The target is a beta-lactamase hydrolase-like protein phosphatase-like domain-containing protein from Methylobacillus, possibly a single domain of it: MTLTTNTFSDKFSSCPQLTVEQVADAAAAGFKTIINNRPDGEGGAEQPRSEDIRQAAEAHGLRYVHIPVVPGQMTPAQVEELAALLPSLPTPILGFCKLGTRAVNIYQQALARSPQS

The starting nanobody, numbered sequentially along its chain, is: QVQLVESGGGSVQAGGSLRLSCAASGTKLRILAAGWFRQAPGKEREGVAALNSFFGITYYADSVKGRFTVSLDNAKNTVYLQMNSLKPEDTALYYCAASFWVDDPDDWIGNFDYWGQGTQVTVSA

Folding the sequences together gives this model.
Amino acid sequence: MTLTTNTFSDKFSSCPQLTVEQVADAAAAGFKTIINNRPDGEGGAEQPRSEDIRQAAEAHGLRYVHIPVVPGQMTPAQVEELAALLPSLPTPILGFCKLGTRAVNIYQQALARSPQS
Amino acid sequence: QVQLVESGGGSVQAGGSLRLSCAASGTKLRILAAGWFRQAPGKEREGVAALNSFFGITYYADSVKGRFTVSLDNAKNTVYLQMNSLKPEDTALYYCAASFWVDDPDDWIGNFDYWGQGTQVTVSA
């Protein structure tokens, strides 16, 4: 297995930057949604573009969401955007950014928007 | 409201063991980093042990290395401090601290958002 993930729950895991090739590994591992929290261009020419990851995800039948979060600058609007999407996203979800930290942080904050659960 | 509740403190003779627990309540958020701190009377609070579960990193003060172990039970959202081979110098009020946010790996120990009220550990000679 070429994909190392950090399991947060049965519904969400995070990982560092995915390659286009690793999208197939995510599908094989059973993930149904990929969330990209990394702005395009952040890692220069070596960073896969969001569009390339999206095309690979959709080719494998996965949902794809791109909510770019600049390091240290996550906003309430970004949290609200994810919170609104979560009920419709098939699980388990794999979230990524450069290291996975932004992905787990925004996911946790979006979950906290569910006061009745 | 988020609350951290410590338990497991008490009195023990030198050479003994105690296990402290720190449970997070009032939140759906999971602990991603946690630490144990202690303050003896008349001294500044000092860090004892910490962990960052996201990066898999632990920290121990030199005075407790090899004797104390910090751990996290994700299912119970509870942090533990196993304290073995206790010495009178370990006597202090022990505080749990936790964060539900993952910071940069180089500066995570000092950035805990929530703190417990403390549990007393007393080690007699």

Every structure and outcome here is computed, and none is measured.

What do D103R and D107P do in the nanobody's CDR3? The candidate is predicted to bind far more tightly and becomes the reference against which the next is judged. Neither position keeps contact with the target, before or after. However, binder K28 now meets target A112, and binder V102 meets target V104 and N105. Altered charge or a stiffer loop might be responsible, but the contacts do not settle it.

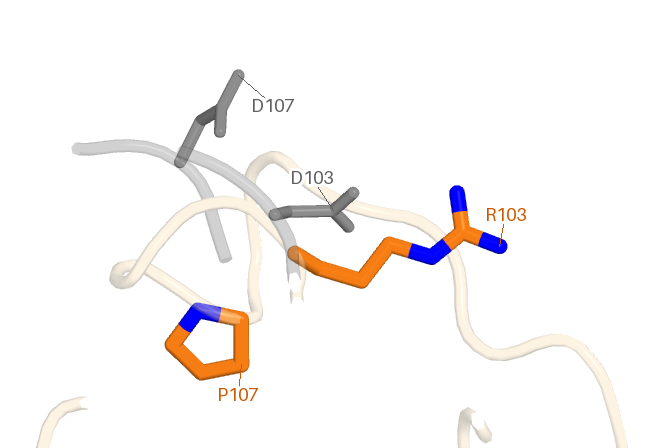
D103R and D107P have no target residue near enough to draw; close-ups show old side chains in gray, new ones in orange and target residues in blue. Dashes in these pictures mark polar contacts in a single prediction; some don't hold up in repeat predictions, and the text doesn't count them.

How does L32R in CDR1 fare alongside V102M in CDR3? The pair is predicted to be very harmful and is dropped. In the reference, L32 grazes target F8 and V104, while V102 rests against target T101, V104 and N105. The candidate cannot be placed reliably, so a charge near nonpolar residues and crowding by methionine are only possible explanations.

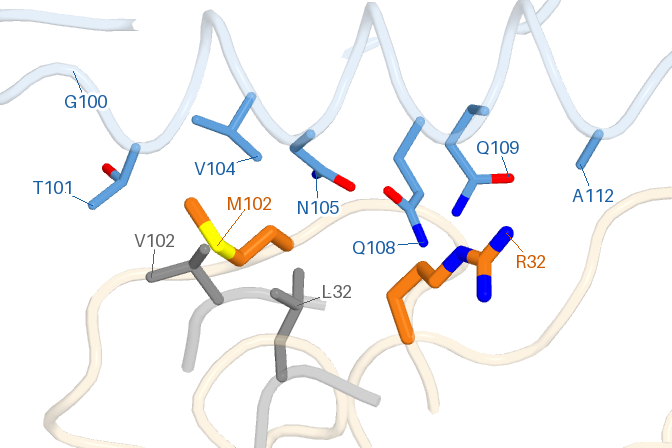
V102M and L32R are shown with target T101, V104, N105 and Q108.

What follows from F54E in CDR2 with V102Y? Predicted affinity is far lower, and the reference stands. The F54 ring lies against target N6, G100, T101 and V104. Glutamate may put a charge where a ring fits better, and tyrosine may be too bulky at 102, but there is no dependable binding model to check.

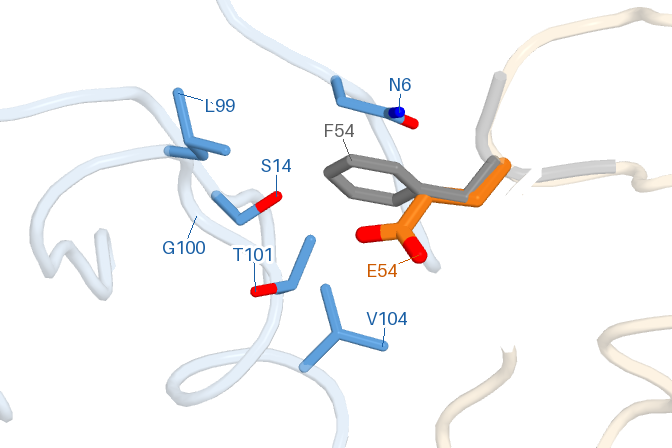
F54E is overlaid on the earlier design's pose beside target N6, G100, T101 and V104.

What about L29F in CDR1 with F100E in CDR3? These swaps are predicted to destabilize the complex severely and are discarded. L29 leans on Q108 and A112 of the target's helix, and the backbone of binder F100 hydrogen-bonds to Q108. Glutamate could in principle keep that bond, but the candidate's position is too uncertain to explain the loss.

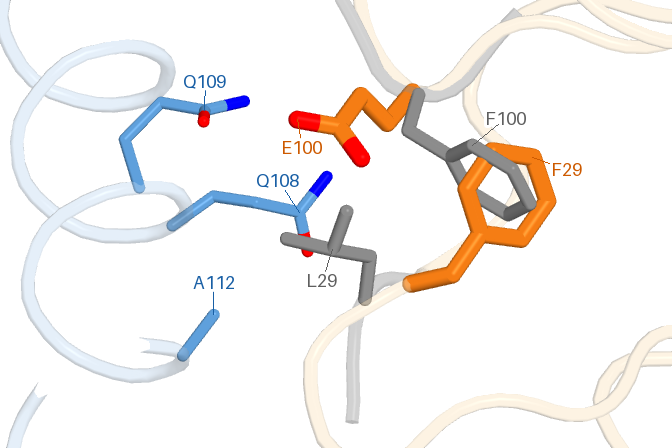
F100E and L29F are overlaid on the earlier design's pose near target Q108, Q109 and A112.

What is the effect of L32I with F55L in CDR2? The candidate is predicted to bind much more weakly and is set aside. Both original residues make only light contact, L32 around target F8 and V104, and F55 at target T101. Although both stay hydrophobic, no trustworthy binding arrangement emerges, and the old contacts do not explain so large a change.

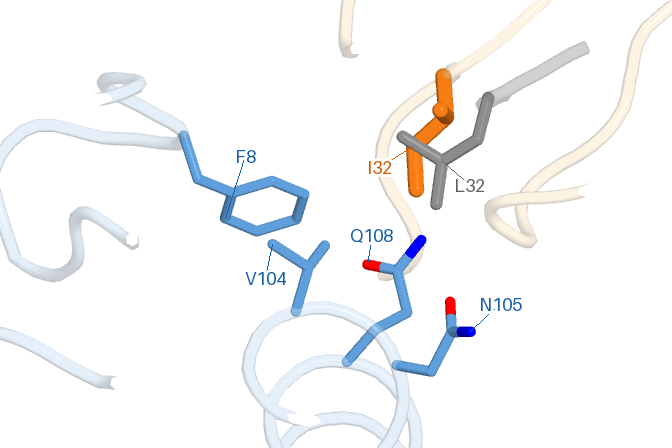
L32I is shown with target F8, V104, N105 and Q108.

How does the reference respond to K28T in CDR1 and W101Q in CDR3? Predicted affinity is lower, so neither is kept. K28 reaches target A112 and Q116 and hydrogen-bonds to the S114 backbone, whereas threonine only brushes A112. W101 spans target M74, N105 and Q109, whereas glutamine retains just N105. Both replacements cover less of the target, which probably accounts for the loss.

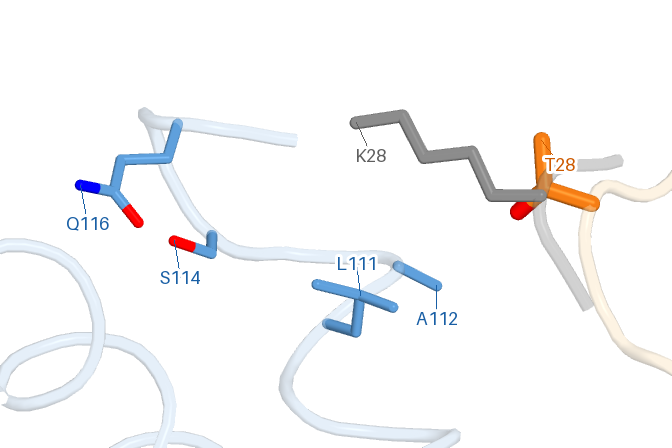
K28T is shown with target L111, A112, S114 and Q116.

What happens with F54Y and, in CDR3, D106N? The pair is predicted to stabilize the complex and gives the new reference. Tyrosine preserves the ring's contacts and adds hydrogen bonds to target S14 and the G100 backbone, while its own backbone bonds to target N6. These plausibly outweigh contacts lost at binder K28 and V102. Position 106 stays off the interface, though an indirect contribution remains possible.

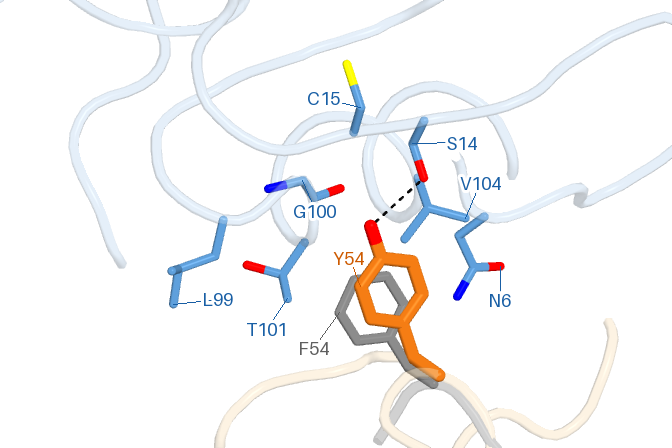
F54Y is shown with target N6, S14, G100, T101 and V104.

Where do L32F, Y54F and F100L together lead? This candidate is predicted to bind more weakly, leaving the reference unchanged. F32 settles against target F8 and V104, and L100 retains the backbone bond to target Q108. F54 keeps the ring contacts but loses tyrosine's hydrogen bonds, the likeliest cost among these swaps.

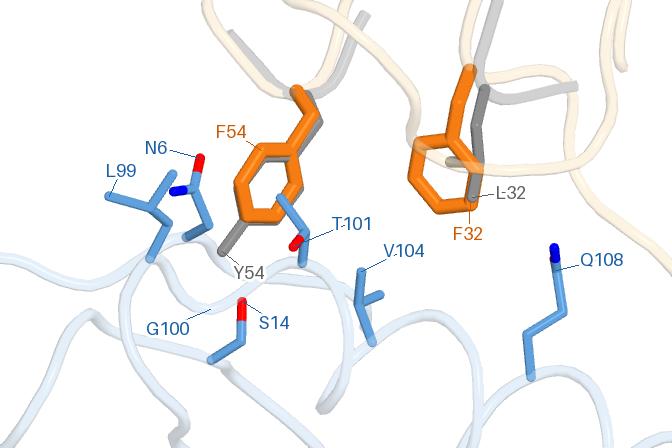
Y54F and L32F are shown with target N6, S14, G100, V104 and Q108.

What comes of pairing L29F with Y54N? Predicted affinity is much lower, and both are rejected. F29 touches the same target residues as leucine, Q108 and A112. N54 still hydrogen-bonds to target N6 and S14 and touches V104, but loses G100 and T101. Polar bonding without a ring seems insufficient here, although L29F may share the blame.

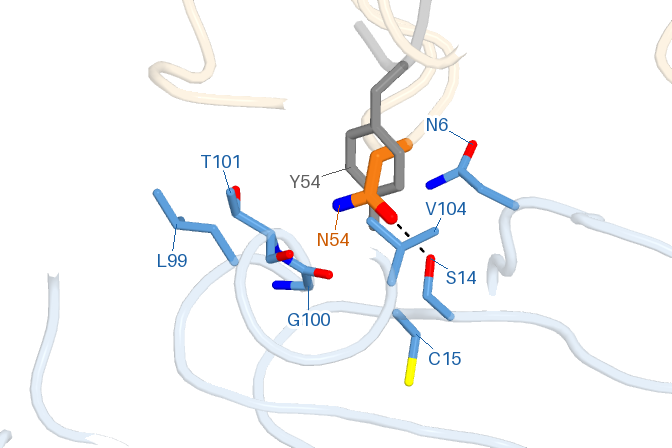
Y54N is shown with target N6, S14, G100, T101 and V104.

How do Y54P and V102I compare with the reference? They are predicted to be harmful and are not retained. Isoleucine matches valine's contacts with target T101 and N105. Proline touches only target V104 and makes none of tyrosine's hydrogen bonds. New contacts from binder L32 and P105 apparently fail to compensate.

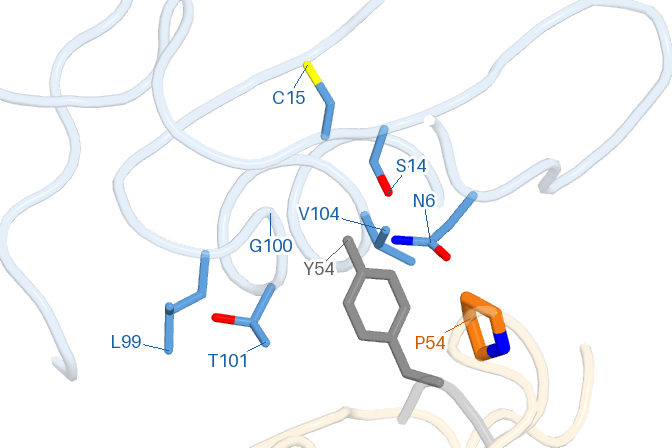
Y54P is shown with target N6, S14, G100, T101 and V104.

What results from R30K in CDR1 combined with L32F and V102A? Predicted affinity is higher, and this candidate becomes the reference. Like arginine, K30 lies against target F8, hydrogen-bonds to its backbone and uses its own backbone to bond to target Q108. A102 preserves valine's contacts. The clearest change is at 32, where a ring fits against target F8 and V104 instead of skimming N105 and Q108, probably burying more nonpolar surface.

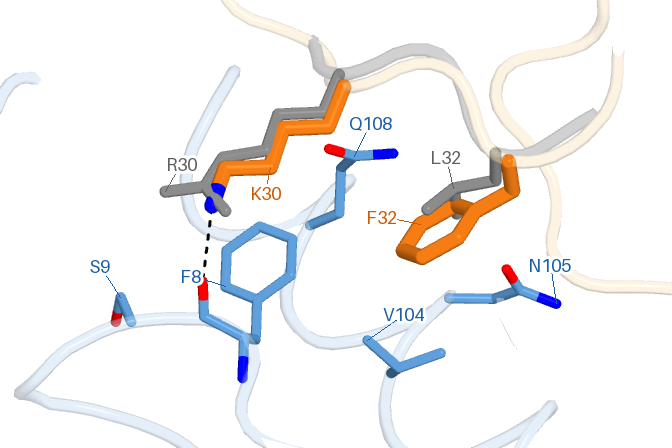
R30K and L32F are shown with target F8, V104, N105 and Q108.

What if K30R and A102V are applied? Together they are predicted to be harmless, with affinity about level, so the reference stays. Position 30 keeps its contacts, and valine adds one with target V104. This candidate differs from the previous reference only by L32F, which points to that swap as the main source of the preceding gain.

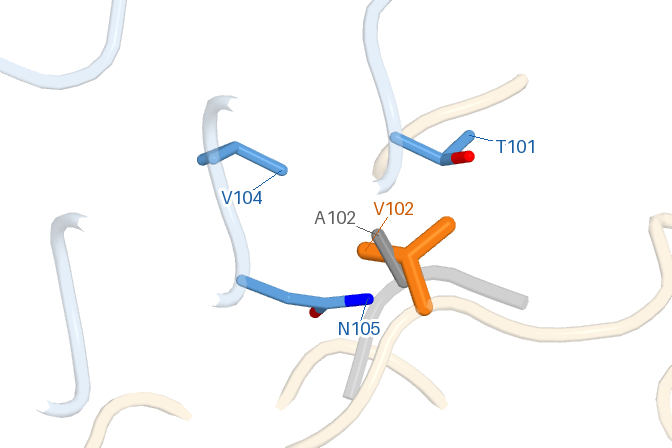
A102V is shown with target T101, V104 and N105.

How do K30R, Y54W and F55M act together? They are predicted to destabilize the complex greatly and are dropped. R30 reproduces lysine's contacts. W54 covers the same target residues as tyrosine without its hydrogen bonds, and M55 loses the contact F55 makes with target T101. Either CDR2 swap, or both, could be responsible.

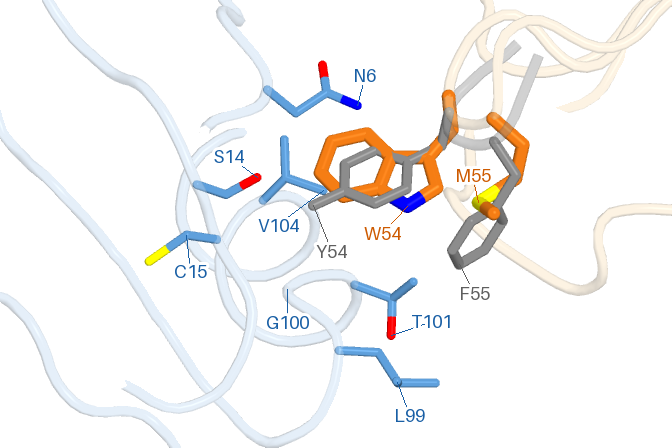
Y54W and F55M are shown with target N6, S14, G100, T101 and V104.

What do L29V, F32D and Y54F bring? The candidate is predicted to bind far more weakly and is discarded. With no credible model of its complex, the reasons are conjecture. Valine shortens the side chain touching target Q108, aspartate brings charge toward nonpolar target F8 and V104, and phenylalanine lacks tyrosine's hydroxyl.

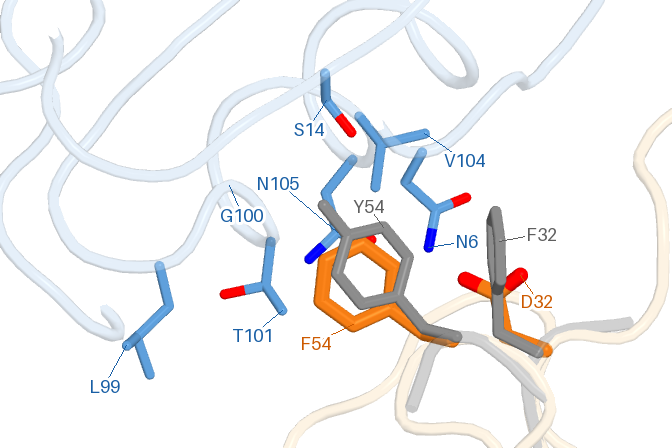
Y54F and F32D are overlaid on the earlier design's pose near target S14, G100, V104 and N105.

What does Y54W do when paired with P105L in CDR3? Predicted affinity is lower, and the reference holds. Binder position 105 makes no lasting contact either way. W54 shifts toward target T7 and F8, giving up S14, G100 and T101, and binder K30 loses its bond to the F8 backbone. In both its candidates tryptophan misses the bonds to S14 and G100, suggesting that a larger ring cannot replace the hydroxyl.

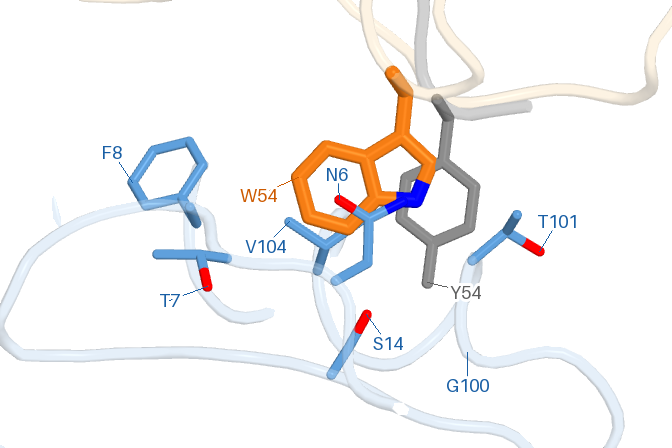
Y54W is shown with target N6, T7, F8, S14 and V104.

What is the outcome of F32L, Y54F and A102V? The set is predicted to be harmful and is not kept. L32 has only glancing contact with target F8 and loses V104, while F54 again lacks tyrosine's hydrogen bonds. V102 gains contact with target V104, but this appears too little to offset those losses.

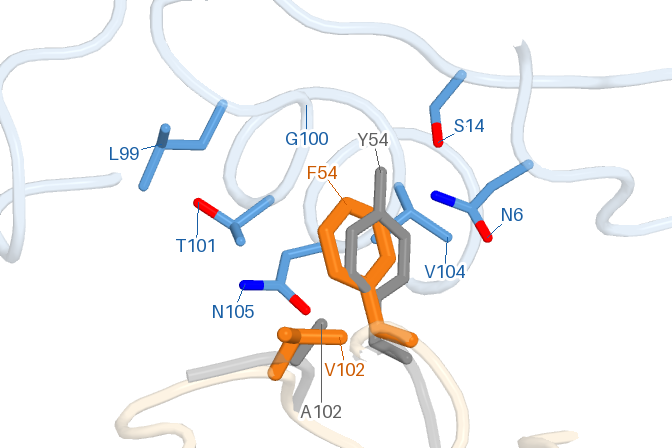
Y54F and A102V are shown with target N6, S14, G100, T101, V104 and N105.

The best design carries R30K, L32F, F54Y, V102A, D103R, D106N and D107P. It has a confidently modelled interface and is predicted to bind far more tightly than the start: QVQLVESGGGSVQAGGSLRLSCAASGTKLKIFAAGWFRQAPGKEREGVAALNSYFGITYYADSVKGRFTVSLDNAKNTVYLQMNSLKPEDTALYYCAASFWARDPNPWIGNFDYWGQGTQVTVSA

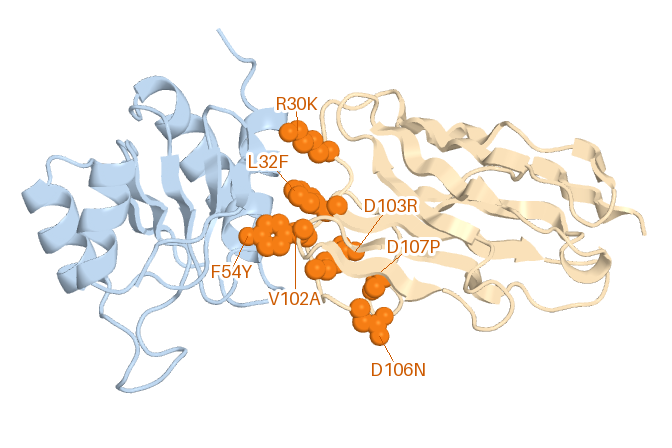
The final complex shows the target in pale blue, the binder in pale orange and side chains that differ from the start as orange spheres.

For this target, the predictions favor a binder that covers the helix from T101 to Q109 and the neighboring strand residues N6, F8 and S14. Tyrosine is preferred at binder position 54, where it combines a ring against target T101 and V104 with hydrogen bonds to S14 and G100. Every candidate replacing it has lower predicted affinity, though each carries other swaps too. Phenylalanine suits binder position 32, against target F8 and V104. Lysine or arginine serves at 30, and alanine or valine at 102.

The predictions also favor retaining the binder's hydrophobic L29, F55 and W101, along with the backbone bonds from binder positions 30 and 100 to target Q108 and from 102 to target N105. The CDR3 pair R103 and P107 is worth keeping despite its lack of direct contact. Charges at binder positions 32, 54 or 100 and long or bulky residues at 102 are best avoided, with the caveat that they appear only in combined swaps whose complexes cannot be modelled reliably.